Biochemist: The target is a DUF1840 family protein from Burkholderiales: MITFKSKSSPAVMMYKEHAERILELLNKSPTRGVITAAEVPTALAALEKEIELSKLHPDMDIEHHPDSTHNTDALDGDGPDLVEKQHVGFAARVYPLLEMLRTAMTDGHDVMWGI

The starting minibinder is: PVFIIQKTEPLPDGNKLVTVKVIMDSGRIIRVKATVPPNWSDEKVAEEIDKRLPVIEKLSAGLPFPVVDLDLTGASNNN

Co-folded model of the target and the binder:
């Protein structure tokens, strides 16, 4: 697991594979790193933008989860339900980190991980 | 899931009570109050909760603001 820490916030932990996706968007190393207080507003804006993009393009995660069977699952009835679950999963992982970044921006703190 | 360590409180017997907010991939939020050995890391607490998520979900079923109490002081050897 990757643990995100900031002074005025509870620690936020998620699976490494999920944290890696978020940190790649921020051009940060998943092994260890820091978002300095000066970088926090830019990082926050980048994550907010990515959440909005995931709402517009909800199938951008599908290539990582190939449900290759086309039997009854190939019917057109499942599409909206599957897409909403994938979007909720990503947003649910990102929102706690957004709250940490918002608090860090307000209080002038760094956000750290991997240490 | 995402694990948020909200509070850690020392207990009189030397263990600690860790309050963890668990955010499921569905968006469902379950609060877990775990009694754990005092030397467990936050990562260890999250790992042991994760192993028990199916049971925790069953215990929380039908509750609008679920809180699940766990005693993990008897958990198996992880040393």

Structural biologist: Every structure and binding outcome here is predicted rather than measured.

Biochemist: True or false: F3V with M24V boosts the binder's predicted affinity.

Structural biologist: False; it is predicted to fall sharply, with no reliable binding pose. Binder Phe3, in the first strand, lies against target Met1 and Met13 and pairs backbones with Met13, while binder Met24 only grazes target Ala92. Losing the ring may cost packing, but neither substitution is isolated.

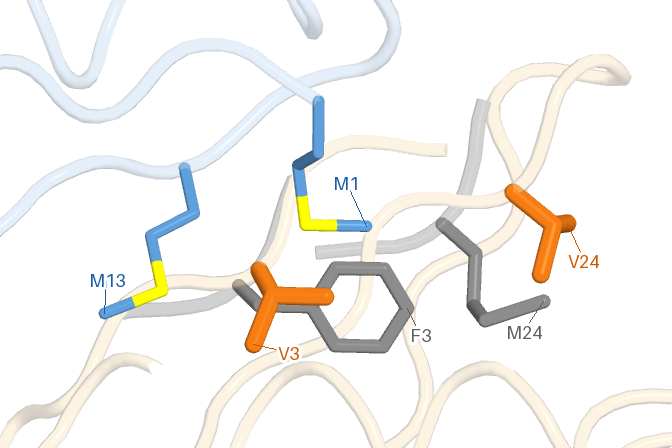
F3V and M24V are shown with target Met1 and Met13, old side chains in gray, new in orange and target residues in blue. Throughout, dashed lines are the polar contacts of just the one model drawn; a bond that most other predictions lack is treated as absent in the text.

Biochemist: If the binder carries P1G, S26N and D50E, does modelled binding get stronger?

Structural biologist: No, it is predicted to weaken greatly, and placement becomes uncertain. Binder Pro1 and Asp50 originally both touch target Tyr15, with Asp50 hydrogen-bonding to it; binder Ser26 brushes target Val88. Removing proline's ring and lengthening the acid may spoil the fit around the tyrosine.

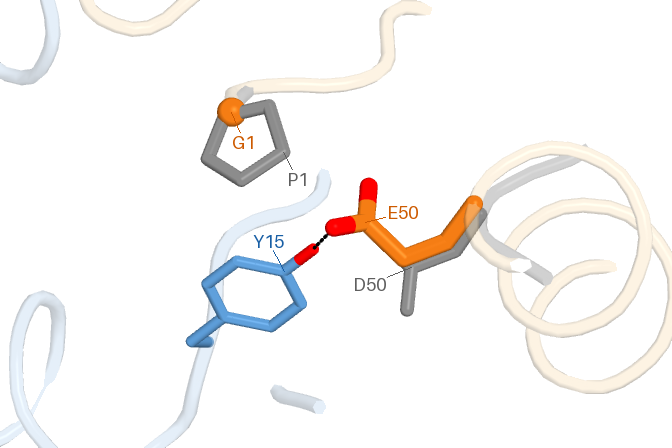
P1G and D50E are shown with target Tyr15.

Biochemist: What do you expect Q6E, A46V and D69Y to do to binding?

Structural biologist: Probably strengthen it, so this becomes the working design. In the binder's helix, Ala46 touches target Met1 and Met13, whereas Val46 rests on Met13, perhaps more snugly. Binder position 6 still skims target Pro10, and 69 has no lasting contact either way. The contacts don't settle which substitution helps.

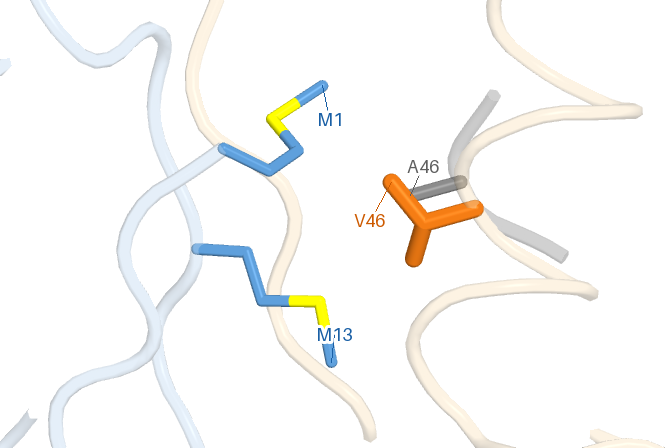
A46V is shown with target Met1 and Met13.

Biochemist: Does the V2D, I4W, S26F variant retain less predicted affinity than the working design?

Structural biologist: Yes, far less, and no dependable complex emerges. Binder Val2 nestles against target Met14, Arg93 and Pro96, and binder Ile4 against target Pro10 and Pro96. A charge or a bulky indole plausibly fits this largely nonpolar patch poorly, though the new loop phenylalanine could also interfere.

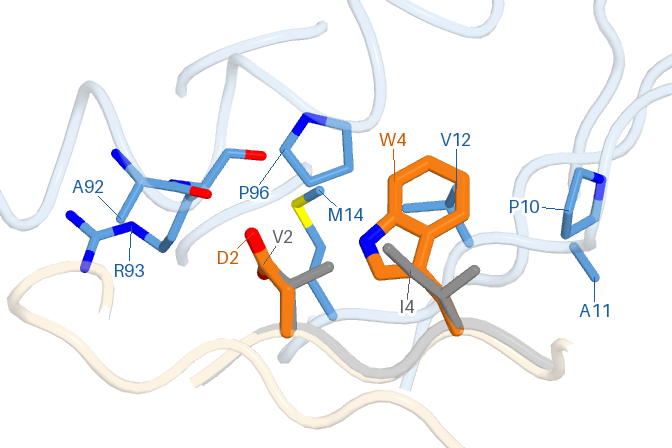
V2D and I4W are laid onto the earlier pose, with target Pro10, Met14, Arg93 and Pro96.

Biochemist: Before I order I5V, D42F and D50F, are they expected to hurt binding?

Structural biologist: Yes, predicted binding suffers badly, leaving no convincing pose. Binder Ile5 and Asp42 both lean on target Met13 beforehand. Valine shortens one partner and phenylalanine enlarges the other, while binder Phe50 cannot supply aspartate's hydrogen bond to target Tyr15. Any of these could contribute.

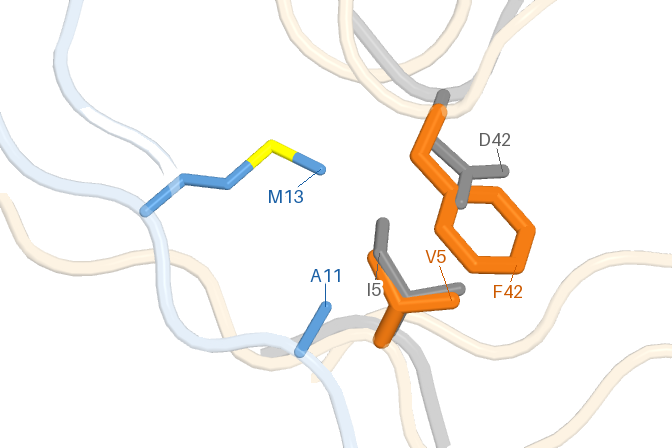
I5V and D42F are shown with target Ala11 and Met13.

Biochemist: If we make E6Q, V46A and K51R, do we lose predicted affinity?

Structural biologist: Yes, it falls in the model. Binder Ala46 again touches target Met1 and Met13, Gln6 loses the faint contact with target Pro10, and binder position 51 stays out of steady contact. This step undoes two accepted substitutions, suggesting that at least one is useful, although K51R clouds the comparison.

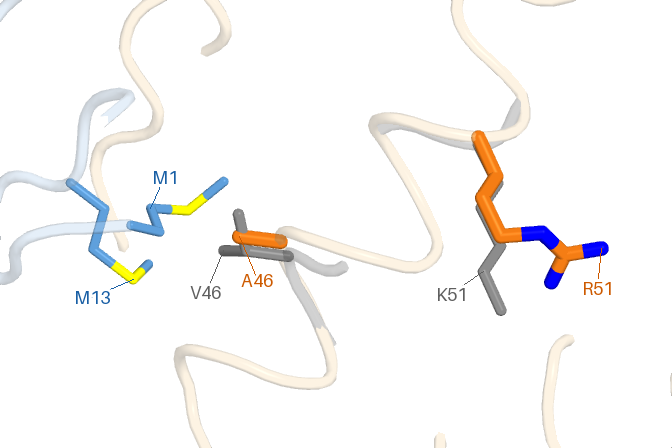
V46A and K51R are shown with target Met1 and Met13.

Biochemist: True or false: F3V with I5V raises computed affinity.

Structural biologist: False; computed affinity drops steeply, and the binder cannot be placed reliably. Its Phe3 and Ile5 form backbone hydrogen bonds with target Met13 and Ala11, while their side chains cover target Met1 and Met13. Valine suits strands, so lost side-chain reach seems the likelier problem.

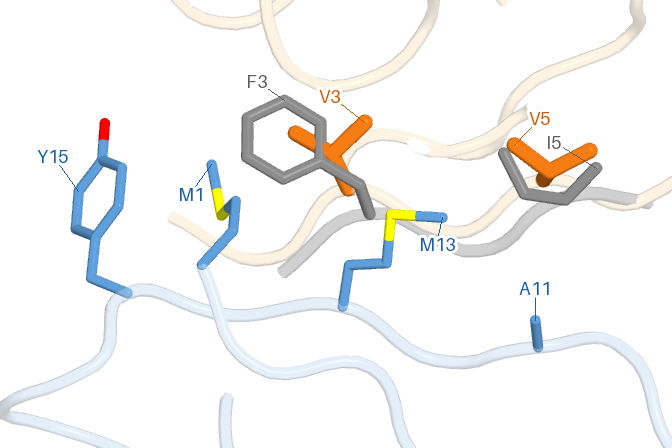
F3V and I5V are laid onto the earlier pose, with target Met1, Ala11, Met13 and Tyr15.

Biochemist: With I4V and D25H, is binding predicted to get stronger?

Structural biologist: No, it is expected to weaken instead. Binder Val4 keeps target Pro10 and Pro96 and adds Val12. Binder His25 still contacts target Arg93, but loses aspartate's salt bridge to it and the backbone bond to target Gly89. That loss may outweigh gains elsewhere: binder Ile23 against target Arg93, and a salt bridge from binder Glu43 to target Lys5.

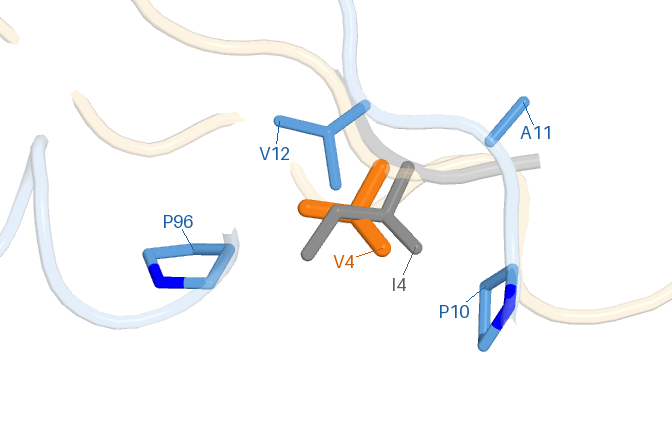
I4V is shown with target Pro10, Ala11, Val12 and Pro96.

Biochemist: What would you expect from P1L, D42T and V46Y?

Structural biologist: Probably much weaker binding, without a trustworthy pose. In the working design, Pro1 meets target Tyr15, while binder Asp42 and Val46 meet target Met13. Tyrosine may be too large where alanine and valine both fit, but the other substitutions could share the blame.

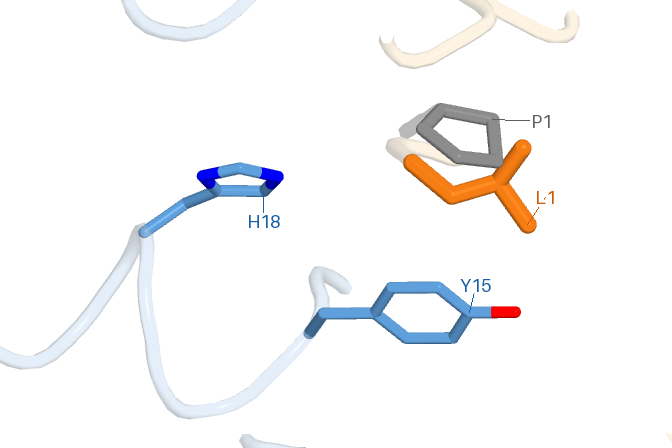
P1L is shown with target Tyr15 and His18.

Biochemist: Does the S26V, G27V, L53F variant hold less modelled affinity?

Structural biologist: Yes, much less, and its docking is unresolved. The original contacts are light: binder Ser26 and Gly27 with target Val88, Gly27 also with target Ala92, and binder Leu53 with target Tyr15. They explain little, though added bulk or losing glycine's flexibility might distort the turn beside binder Asp25.

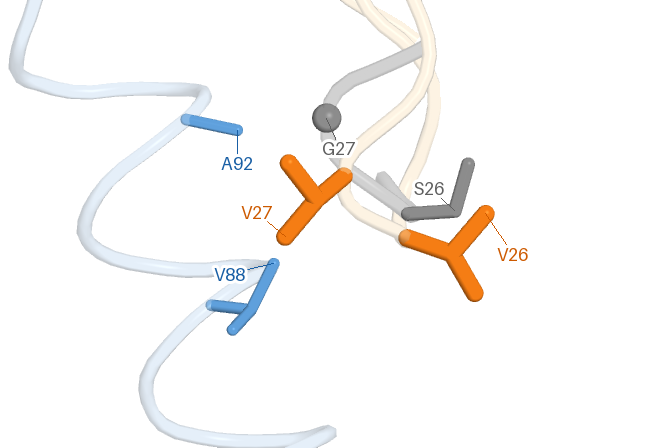
G27V and S26V are shown with target Val88 and Ala92.

Biochemist: Before V2A, F3M and D25E go on the order sheet, do they hurt predicted binding?

Structural biologist: Yes, severely. The modelled binder sits differently, and none of these positions keeps a stable contact. Gone are binder Val2's packing against target Met14, Arg93 and Pro96, Phe3's hold on target Met1 and Met13, and Asp25's bonds to target Gly89 and Arg93. Preserving nonpolar character and charge is apparently not enough.

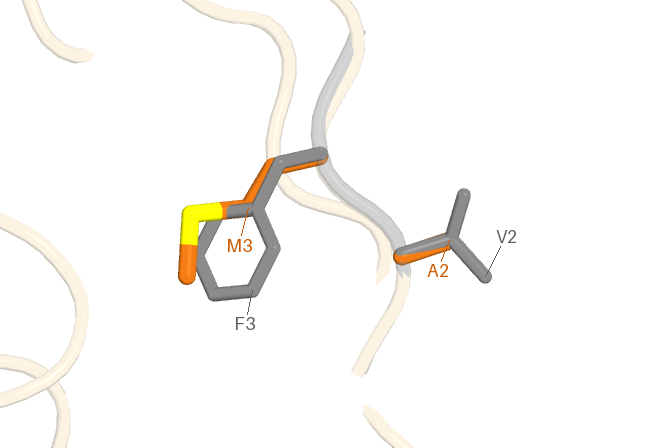
V2A and F3M are shown with the earlier binder laid onto the variant's pose, and no target residue near enough to draw.

Biochemist: If we make I4V, I5N and I23E, is affinity expected to fall?

Structural biologist: Yes, predicted affinity falls. Binder Val4 adds target Val12, and binder Asn5 keeps the backbone bond to target Ala11 and contact with Met13. Binder Glu23 retains target Pro96 but loses Ala92. Most contacts survive, so the cost may come from placing polar groups against nonpolar surfaces.

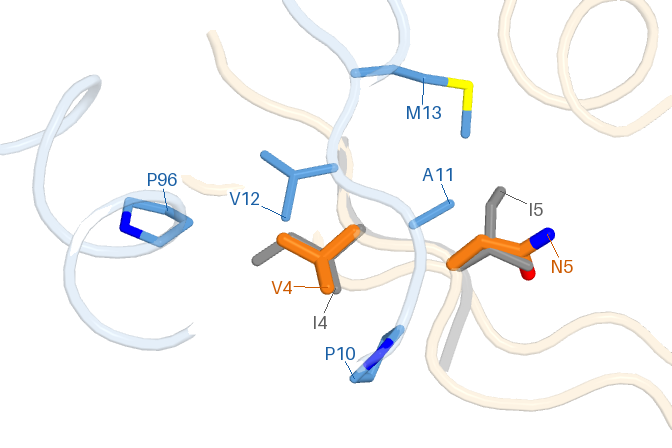
I4V and I5N are shown with target Pro10, Ala11, Val12, Met13 and Pro96.

Biochemist: True or false: E48Q with V55Y boosts predicted affinity.

Structural biologist: True, it is predicted to rise, and both join the working design. Neither position in the binder's helix touches the target consistently, before or after, so contacts don't explain the gain. An effect on the binder's own fold is possible.

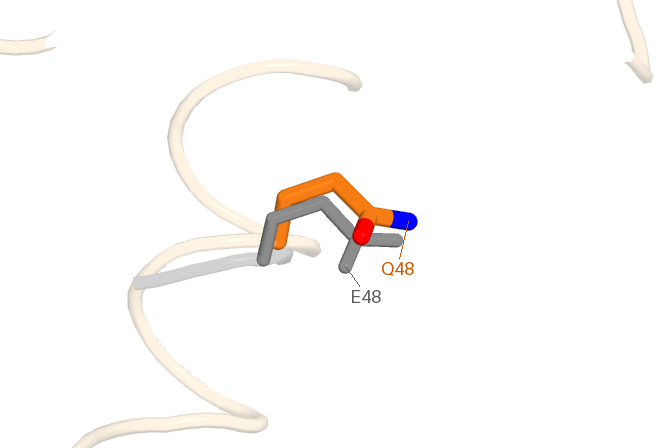
E48Q is shown, with no target residue near enough to draw.

Biochemist: If the binder carries I4V, I5L and K51R, does computed binding strengthen?

Structural biologist: Yes, it strengthens in the model, and all three are kept. Binder Val4 preserves contact with target Pro10 and Pro96. Binder Leu5, like isoleucine, bonds to the backbone of target Ala11 and lies against Ala11 and Met13; binder Arg51 gains no steady contact. Leucine may fit better, since the other two substitutions also appear in unsuccessful steps, but it is never tried alone.

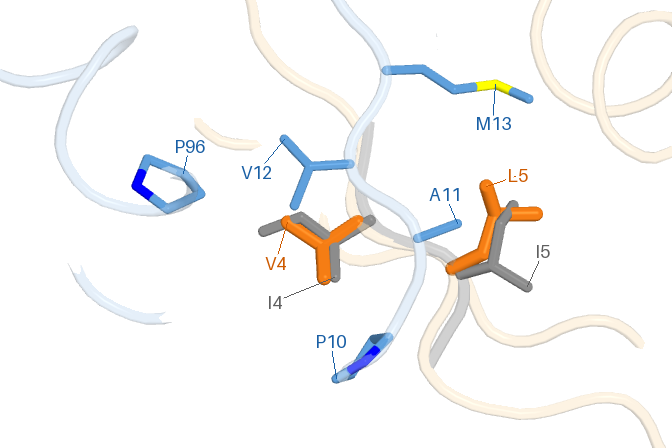
I4V and I5L are shown with target Pro10, Ala11, Met13 and Pro96.

Biochemist: What do you expect V2T and L5P to do to binding, if anything?

Structural biologist: Probably weaken it. Binder Thr2 hydrogen-bonds to the backbone of target Arg93 and keeps Pro96, but gives up packing with Met14 and Arg93. Binder Pro5 still touches target Ala11, yet loses Met13 and the backbone bond. Proline has no amide hydrogen, which likely undermines strand pairing.

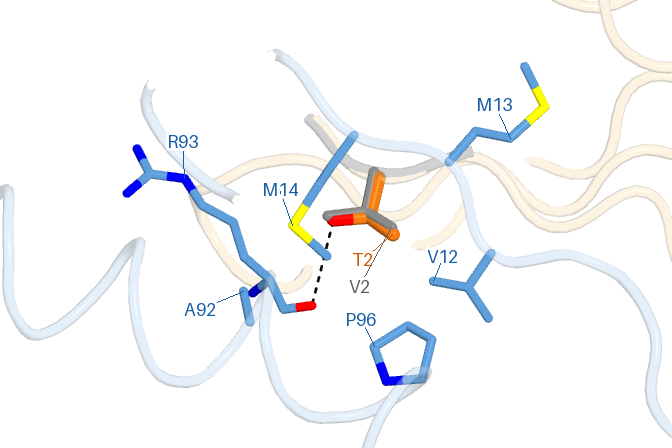
V2T is shown with target Met14, Arg93 and Pro96.

Biochemist: Does the V4H, D42F variant retain less predicted affinity than the working design?

Structural biologist: Yes, far less, with no credible bound arrangement. Binder Val4 sits against target Pro10 and Pro96, where histidine may be too bulky or polar. Binder Asp42 only grazes target Met13, but D42F appears in an earlier large loss too, so either substitution could be responsible.

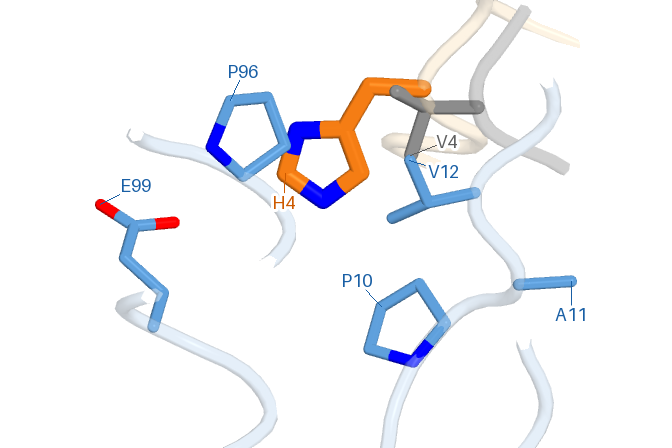
V4H is shown with target Pro10, Val12, Pro96 and Glu99.

Biochemist: Which design comes out best?

Structural biologist: The one carrying I4V, L5 in place of Ile5, Q6E, A46V, E48Q, K51R, V55Y and D69Y. It is predicted to bind far better than the start, with a confidently modelled interface: PVFVLEKTEPLPDGNKLVTVKVIMDSGRIIRVKATVPPNWSDEKVVEQIDRRLPYIEKLSAGLPFPVVYLDLTGASNNN

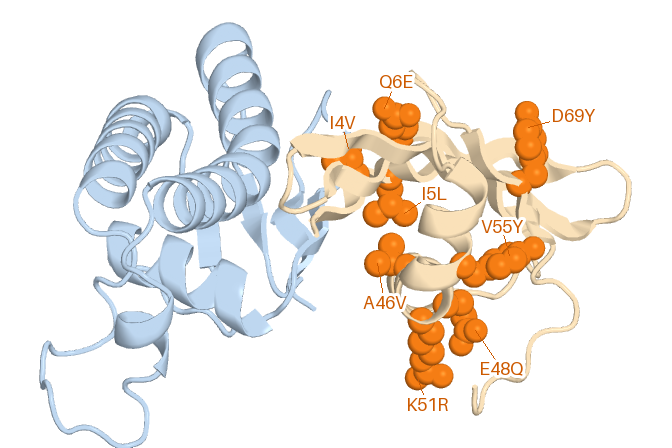
The final complex is shown with the target pale blue, the binder pale orange and side chains that differ from the start as orange spheres.

Biochemist: So what does this target want from a binder?

Structural biologist: The predictions favor a strand whose positions 3 and 5 pair backbones with target Met13 and Ala11. On one face, binder Phe3 and Leu5 cover target Met1 and Met13, supported by a compact Val46. On the other, binder Val2, Val4 and nearby Ile23 offer aliphatic side chains to the patch around target Pro96. Polar contacts complete the site: binder Asp25 with target Gly89 and Arg93, binder Glu43 with target Thr3, and binder Asp50 with target Tyr15, which binder Pro1 also touches.

Because substitutions come in groups, individual preferences remain inferences. Still, the predictions argue against replacing the binder's Phe3, Asp25 or Asp50, adding large rings at 4, 42 or 46, crowding the turn at 26 and 27, and putting proline at 5 or polar side chains at 2, 5 or 23.